Researcher: What is the target, and where does the binder sit?

Modeller: The target is the transcriptional regulatory protein TdiR. A nanobody is modelled against a mostly helical surface that mixes glutamates with leucines and alanines. All structures and outcomes here come from computer prediction, with nothing measured in a lab.

Researcher: The target sequence is: MNGVGAGDRASVCIVDDDASVRKSLANLLRSAGFGTFLFASGGEFLASDEAREAGCALLDLKMPGLGGLEIQRELALLGWGLPVICMSAHWNDDGLVQSMREGAVACLRKPFSEEALLEAIGLALRRR

The starting nanobody, numbered sequentially rather than by an antibody scheme, is: DVQLVESGGGLVQAGGSLRLSCAASGFTFSRTIMYWGRQAPGKGREWVSGINPDGNITAYASSVKGRFTISRDNAKNTLYLQMNNLKPEDTALYYCVKRDIRRPPPSRRPYVEYYWGQGTQVTVSS

Folding the sequences together gives this model.
């Protein structure tokens, strides 16, 4: 059950198959006042009630099964208007360019600073 | 039983066009997100295009955008893919795919999975 209501700080979905990344991002965002919802796979994220209520989603582009691009396409078909920030560890990943072309608000190359992450989330929430 | 029966494949010259159809049964087609997927020789399965239940939201892989058009006729339980300006790299077995949500026992989270038809072959000669 989600407790988000009018005036509450937004919640952020974190979709990344690396448990240490999920934990690190959750700790950072929670300390900044955001609620967080964590998913190890795109399939679980896409079937979740949390994805319908969140202010934005952080999507790792490279995951087993459904990667970040596939998830973006699903979100578009669902019509929820959920803003997406993509993440990748790879400098020359054509997936970052494609993610932006398909409507991601921002793409962050790992490792990224707290400031860069919070700025991207701010941009995403203004689109909500 | 869910059935997805694809048709309309064939041999075509580069630059040509084909229209694929998928006759669907065994589920409420008009409430189901549908997709086309494909598998080229020696490669894994690839998402091609998707369409929401009402037909008013569509999405395409970048390799086919502008050339392929997905559509549906909910009265006929039929999914379509219009393929124009075909290229040799479009050669593949094309599948009709339905979105499904698996709801395991209460101790596990629901998750999205996909049901794939048997496919129809498209071969584009240079």
């Amino acid at each position: 059950m989600n407790g988000v209501g009018a005036g509450d700080r937004a919640s952020v979905c974190i979709v990344d198959d690396d448990a240490s990344v999920r934990k690190s991002l959750a700790n950072l965002l929670r300390s900044a006042g955001f609620g967080t919802f964590l998913f190890a796979s795109g399939g679980e994220f896409l079937a979740s009630d949390e994805a319908r209520e969140a202010g934005c989603a952080l999507l790792d582009l490279k995951m087993p099964g459904l990667g970040g691009l596939e998830i973006q396409r699903e979100l578009a078909l669902l019509g929820w208007g959920l803003p997406v920030i993509c993440m990748s560890a790879h400098w020359n990943d054509d997936g970052l360019v494609q993610s932006m072309r398909e409507g991601a608000v921002a793409c962050l190359r790992k490792p990224f600073s707290e400031e860069a992450l919070l700025e991207a989330i701010g941009l995403a929430l203004r689109r909500r | 039983d869910v059935q997805l029966v694809e048709s309309g494949g064939g041999l075509v010259q580069a630059g040509g066009s084909l229209r694929l159809s998928c006759a669907a049964s065994g589920f409420t087609f008009s409430r189901t997100i549908m997709y086309w997927g494909r598998q080229a020789p020696g490669k894994g399965r690839e998402w091609v295009s998707g369409i929401n239940p009402d037909g008013n939201i569509t999405a395409y892989a970048s390799s086919v955008k502008g050339r392929f058009t997905i559509s549906r006729d909910n009265a006929k339980n039929t999914l379509y893919l219009q393929m124009n300006n075909l290229k040799p790299e479009d050669t593949a077995l094309y599948y009709c795919v339905k979105r499904d949500i698996r709801r395991p026992p209460p101790s596990r989270r629901p998750y999205v999975e996909y049901y794939w038809g048997q496919g129809t072959q498209v071969t584009v000669s240079s």

With that as the baseline, what does p.Tyr35Leu/p.Arg109Leu/p.Tyr114Asp do?

Modeller: Predicted affinity decreases sharply. In the baseline, binder Tyr35 in CDR1 and Tyr114 in CDR3 hydrogen-bond to target Glu74, while Arg109 in CDR3 pairs with target Glu50. The variant has no reliable pose. Removing those partners and bringing an acid near Glu74 could both hurt, but the changes are not separated.

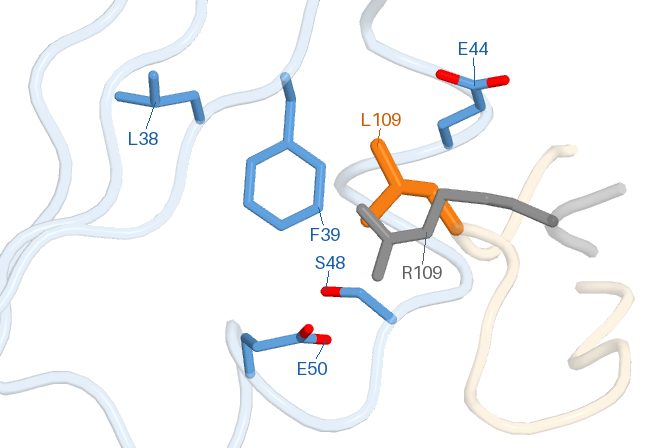
Binder p.Arg109Leu is overlaid on the earlier pose, with the old side chain gray, the new one orange and target residues, including Phe39, Glu44 and Glu50, blue. Dashes in these pictures mark polar contacts in a single prediction; only those that persist from model to model count as bonds in the text.

Researcher: What about p.Ile57Val/p.Arg99Met/p.Pro104Thr?

Modeller: It is a large predicted loss, with no dependable placement. Binder Ile57 in CDR2 originally rests on target Leu77; in CDR3, Arg99 forms a salt bridge with target Glu74 and Pro104 has no lasting contact. Losing the charge pair is one plausible cause.

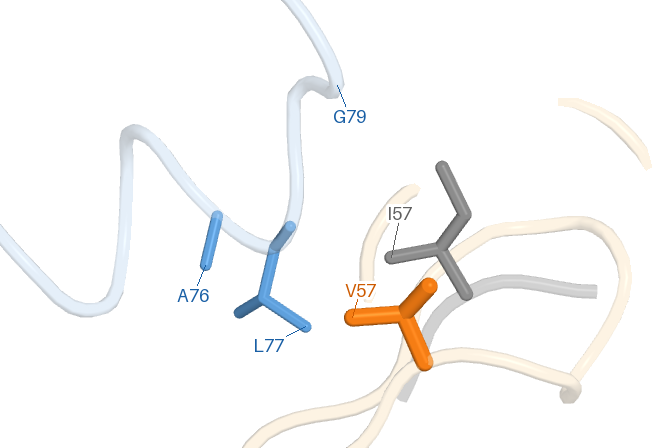
Binder p.Ile57Val is shown with target Ala76, Leu77 and Gly79.

Researcher: And p.Ile33Arg, in CDR1?

Modeller: That is predicted to be severely damaging. The isoleucine lies against target Leu78, and with arginine the complex becomes uncertain. A long, charged side chain probably suits this hydrophobic spot poorly.

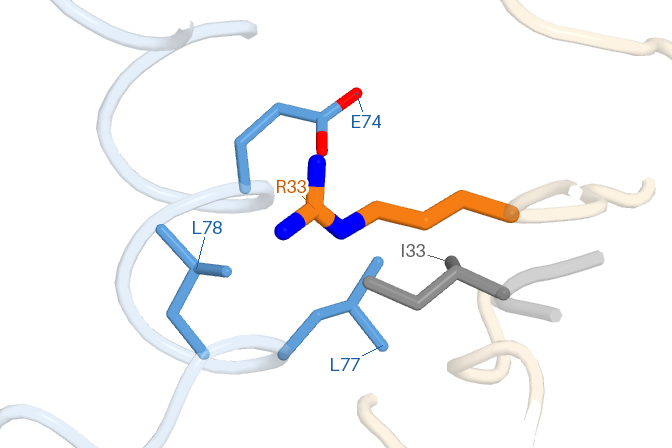
Binder p.Ile33Arg is shown with target Glu74, Leu77 and Leu78.

Researcher: How does p.Asn56Ser/p.Ile57Lys/p.Tyr111Val fare?

Modeller: Predicted affinity increases, and this becomes the baseline. Binder position 56 in CDR2 has no stable contact either way, and Lys57 still lies on target Leu77, presumably through its hydrocarbon stem. In CDR3, Val111 keeps target Gly43 but gives up Glu44. Neighbouring contacts adjust: binder Pro110 meets target Ala47, while binder Arg109 leaves target Phe39 and Glu44. No single change can take the credit.

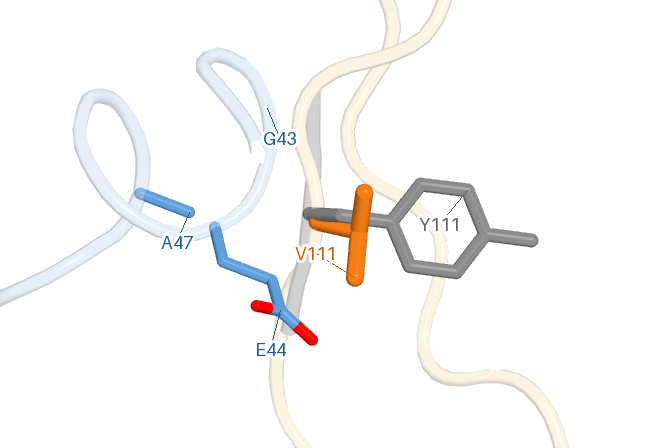
Binder p.Tyr111Val is shown with target Gly43, Glu44 and Ala47.

Researcher: What comes of p.Ser107Gly, in CDR3?

Modeller: It is predicted to be tolerated, without benefit, so it is not kept. Neither residue holds a target contact, though binder Arg109 regains its touch on target Glu44.

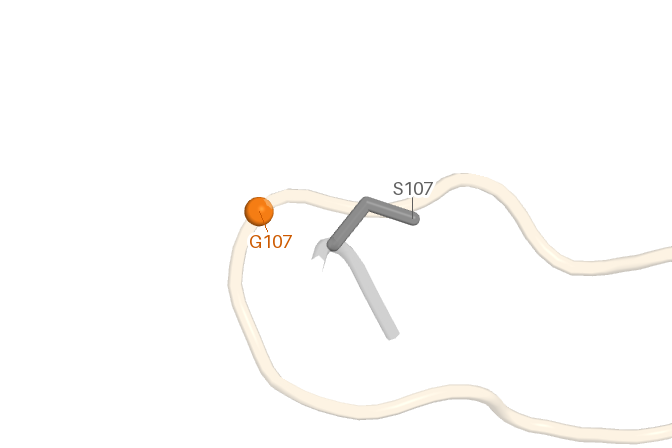
Binder p.Ser107Gly is shown, with no target residue close enough to draw.

Researcher: And p.Val112Ala, in the same loop?

Modeller: It is inferior by the score. The backbone hydrogen bond to target Gly43 survives, but alanine loses valine's packing against target Leu46 and Ala47. A lone methyl group seems too small to cover that patch well.

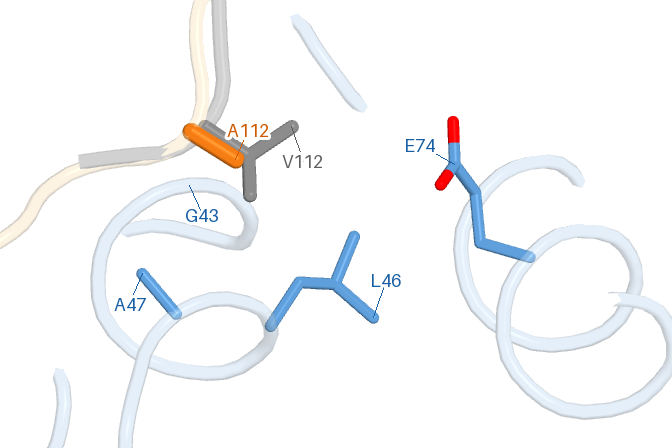
Binder p.Val112Ala is shown with target Gly43, Leu46, Ala47 and Glu74.

Researcher: What does p.Pro110Thr do?

Modeller: Predicted affinity decreases steeply. Proline sits on target Ala47, whereas threonine meets Gly43 and Glu44. Binder Val111 and Val112 both lose target Gly43, including the backbone hydrogen bond, so threonine appears to unseat this stretch of CDR3.

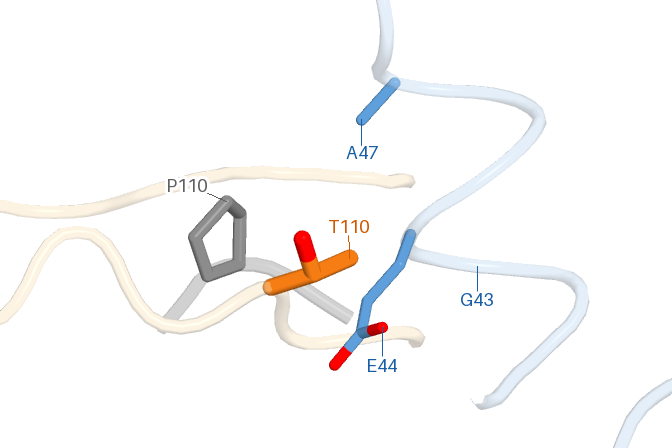
Binder p.Pro110Thr is shown with target Gly43, Glu44 and Ala47, the old binder overlaid on the new pose.

Researcher: How about p.Asn52Asp, in CDR2?

Modeller: The trial gives a large predicted loss. Both residues only graze target Leu77, but binder Ile33 loses target Leu78, while binder Ser62 gains a hydrogen bond to target Gln98. Added negative charge may be unwelcome against this acidic site.

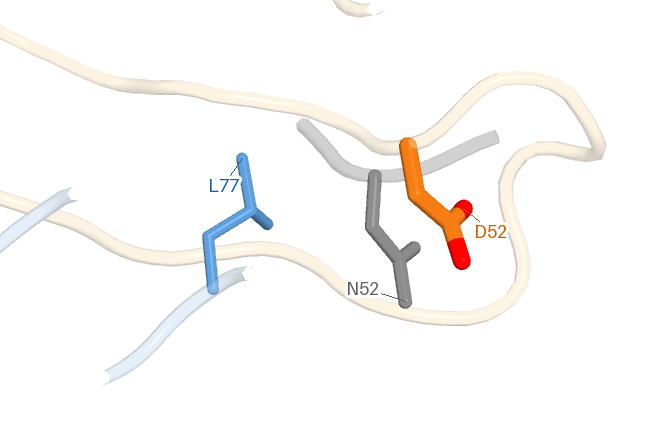
Binder p.Asn52Asp is shown with target Leu77.

Researcher: And p.Gly50Ser, also in CDR2?

Modeller: It is far inferior by the score. Either residue just brushes target Leu77, and binder Arg99 loses its packing against target Glu74. There may be little room for a side chain, though the contacts hardly explain so large an effect.

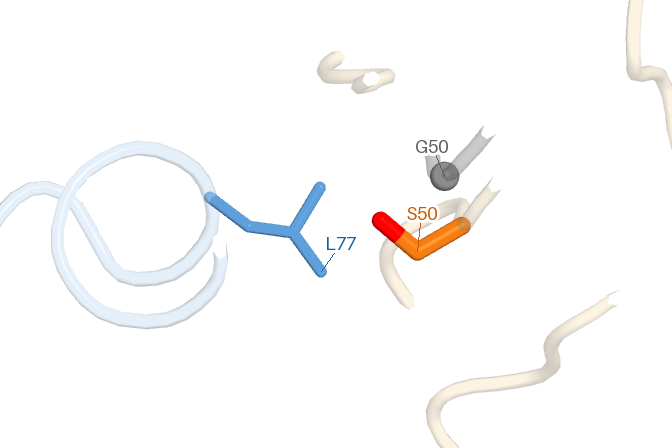
Binder p.Gly50Ser is shown with target Leu77.

Researcher: What happens with p.Arg99Tyr?

Modeller: It is predicted to be highly damaging. Arginine both lies against target Glu74 and pairs with its charge; with tyrosine, no trustworthy pose emerges. The neutral ring cannot form that salt bridge and may also fit badly.

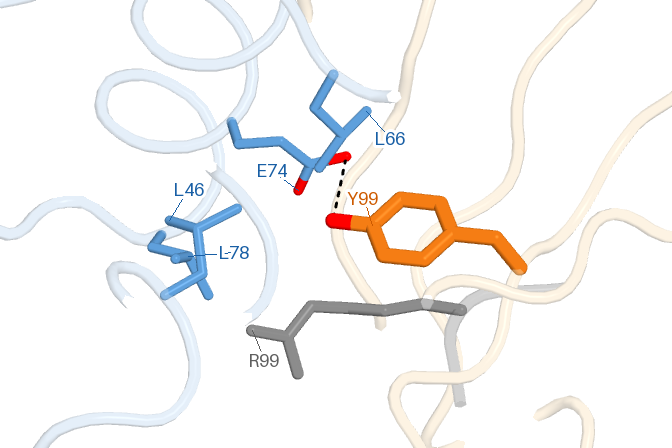
Binder p.Arg99Tyr is shown with target Leu46, Leu66, Glu74 and Leu78.

Researcher: And next door, p.Asp100Gln?

Modeller: That brings a predicted gain and joins the baseline. Neither residue steadily touches the target, so contacts do not explain it. Removing a negative charge near an acidic surface might help.

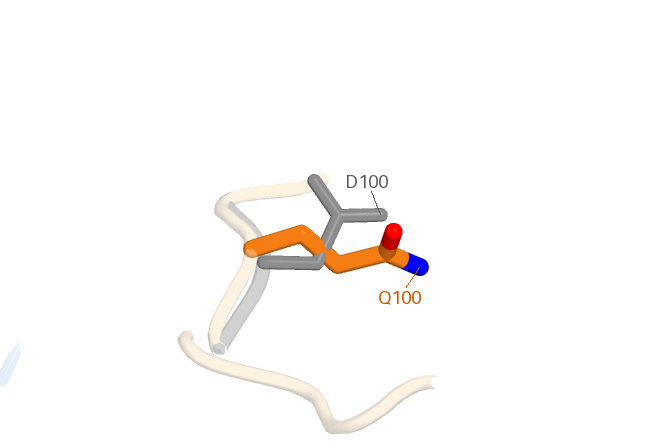
Binder p.Asp100Gln is shown, with no target residue close enough to draw.

Researcher: What does the reversal p.Val111Tyr do?

Modeller: Predicted affinity is essentially unchanged, and valine stays. Tyrosine touches target Glu44 as well as Gly43, and binder Arg109 recovers target Phe39 and Glu50, but binder Pro110 loses target Ala47. The two arrangements seem comparable.

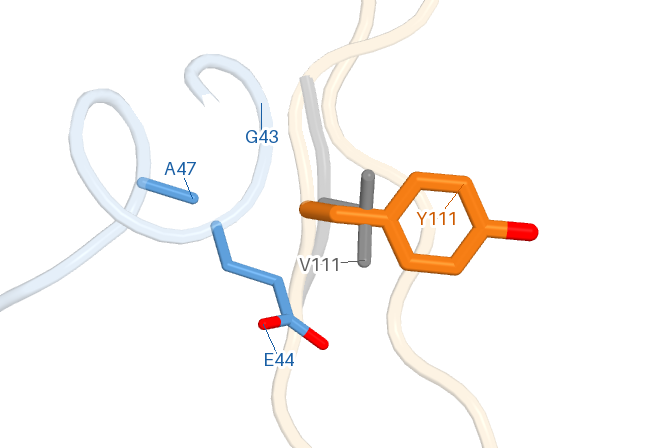
Binder p.Val111Tyr is shown with target Gly43, Glu44 and Ala47.

Researcher: How does p.Val112Ile fare?

Modeller: Predicted affinity decreases greatly. Isoleucine retains target Leu46, Ala47 and the backbone bond to Gly43, losing only the packing on Gly43. Those contacts explain little, but the extra carbon may crowd a snug fit.

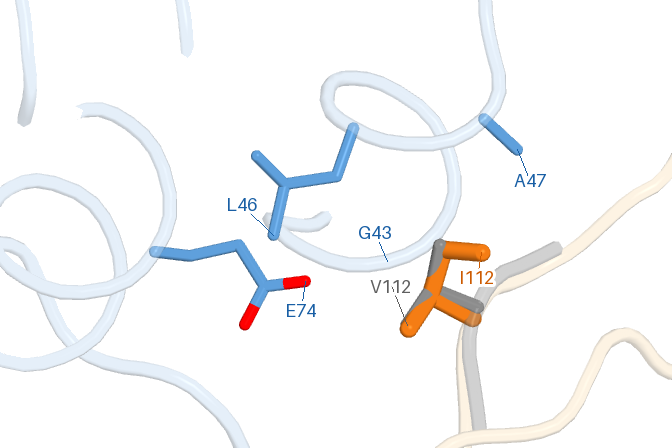
Binder p.Val112Ile is shown with target Gly43, Leu46, Ala47 and Glu74.

Researcher: What about p.Asn52Arg?

Modeller: It is a predicted loss. Where asparagine skims target Leu77, arginine presses on it and hydrogen-bonds to the backbone of Leu77 and Leu78. Binder Lys57 trades target Gly79 for a bond to the Ala76 backbone. The new bonds may not repay the cost of confining a long, charged side chain.

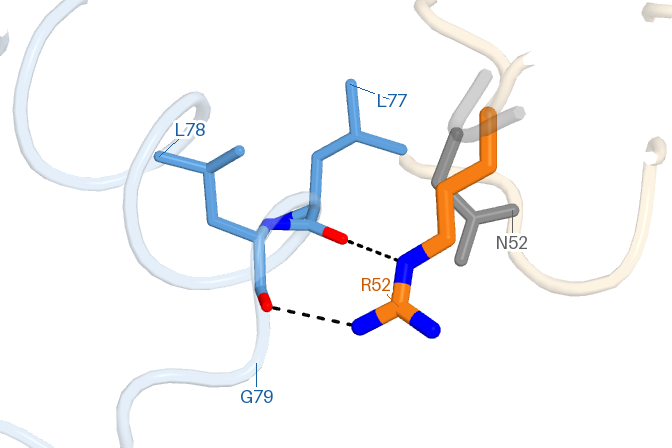
Binder p.Asn52Arg is shown with target Leu77, Leu78 and Gly79.

Researcher: And p.Gly50Asn/p.Val112Ala/p.Tyr114Ile?

Modeller: Together they are predicted to be very damaging. The binder shifts: its Asn50 has no regular contact, although Ala112 keeps the backbone bond to target Gly43. Binder position 114 gives up target Leu66 and its hydrogen bond to Glu74, instead lying against Glu74 and Leu78. Binder Tyr35 loses its bond to Glu74 too. Depriving that carboxylate of both hydroxyls may matter, but the blame cannot be assigned to one change.

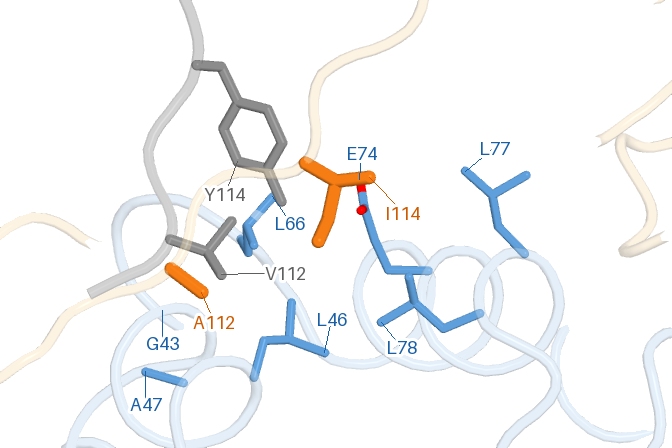
Binder p.Val112Ala/p.Tyr114Ile is shown with target residues including Gly43, Leu46, Leu66, Glu74 and Leu78.

Researcher: What comes of p.Lys57Arg/p.Arg99Gly/p.Val111Arg?

Modeller: This trial is inferior by the score. Binder Arg57 keeps target Leu77 and Gly79, and binder Arg111 reaches target Glu44 as well as Gly43. Binder Gly99 forfeits the salt bridge to target Glu74, a likely cost, though not an isolated one. A pose can evidently form without that bridge.

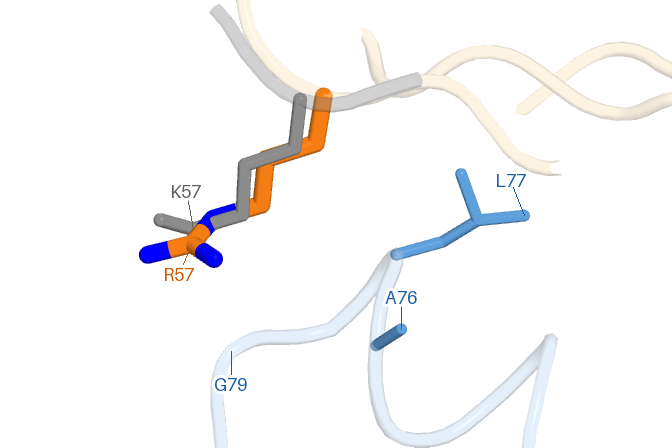
Binder p.Lys57Arg is shown with target Ala76, Leu77 and Gly79.

Researcher: How about p.Ser56Asn/p.Pro110Ala/p.Val111Tyr?

Modeller: The set is predicted to be neutral and is not kept. Binder position 56 still lacks a stable contact, and Ala110 only brushes the target where proline rests on Ala47. Binder Tyr111 and Arg109 both pick up target Glu44, perhaps compensating. Proline thus seems dispensable in this company.

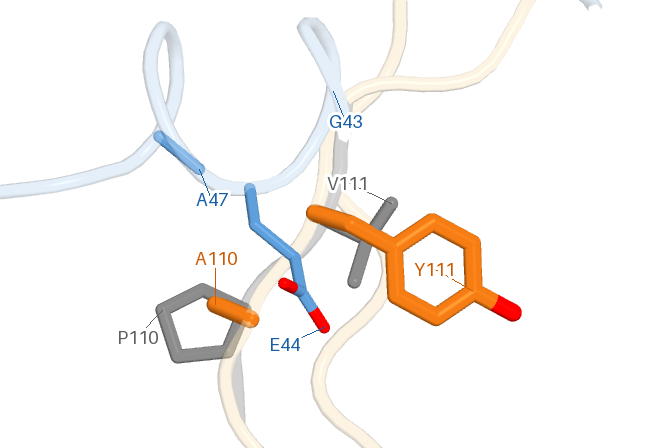
Binder p.Pro110Ala/p.Val111Tyr is shown with target Gly43, Glu44 and Ala47.

Researcher: What does p.Ser107Gly do on the present baseline?

Modeller: Here it is predicted to be advantageous, and it is kept. Position 107 still makes no consistent contact, but binder Arg109 gains a salt bridge to target Glu50 and binder Ala59 meets target Arg73. Glycine may let the loop settle differently. The baseline differs from that of the earlier neutral trial only by Gln100, so the effect may depend on context.

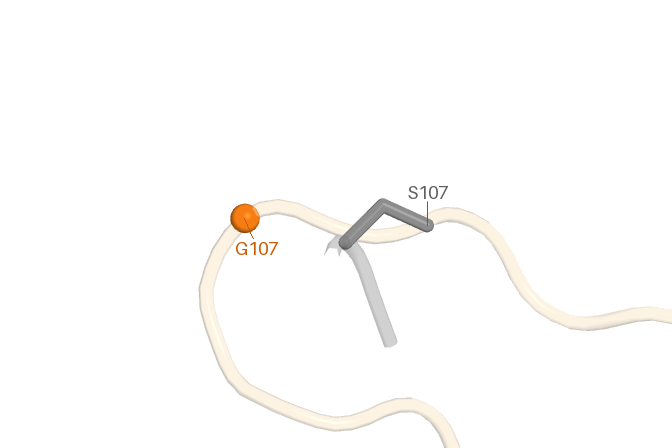
Binder p.Ser107Gly is shown, with no target residue near enough to draw.

Researcher: Which design is best overall?

Modeller: The one carrying p.Asn56Ser/p.Ile57Lys/p.Asp100Gln/p.Ser107Gly/p.Tyr111Val. It is far superior to the start by the score, with a confidently predicted interface. Its sequence is: DVQLVESGGGLVQAGGSLRLSCAASGFTFSRTIMYWGRQAPGKGREWVSGINPDGSKTAYASSVKGRFTISRDNAKNTLYLQMNNLKPEDTALYYCVKRQIRRPPPGRRPVVEYYWGQGTQVTVSS

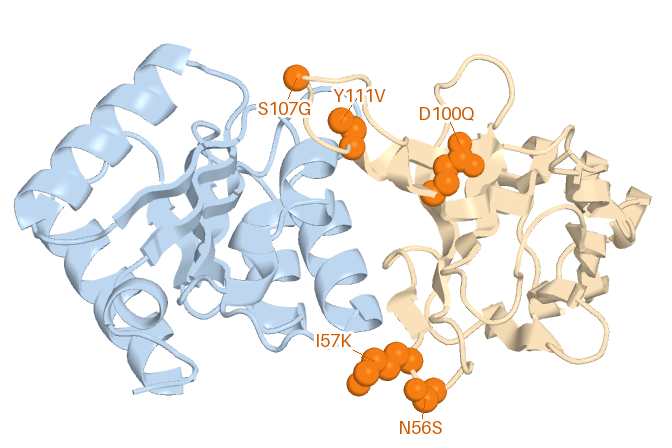
The final complex shows the target pale blue and the binder pale orange, with side chains that differ from the start as orange spheres.

Researcher: So what does this target want from a binder?

Modeller: The predictions favor surrounding target Glu74 with hydrogen-bond donors and a positive charge, supplied by binder Tyr35, Tyr114 and Arg99. Target Leu77 and Leu78 suit hydrophobic cover from binder Ile33, with Ala59 and Lys57 also on Leu77. At binder position 112, valine is favored over both smaller and larger neighbours, covering target Leu46 and Ala47 while its backbone bonds to Gly43.

On the binder, the predictions also favor Gly50, Asn52, neutral Gln100 and, alongside it, flexible Gly107, while position 111 accepts valine or tyrosine. They argue against arginine at 33, aspartate or arginine at 52, threonine at 110, and stripping target Glu74 of its partners.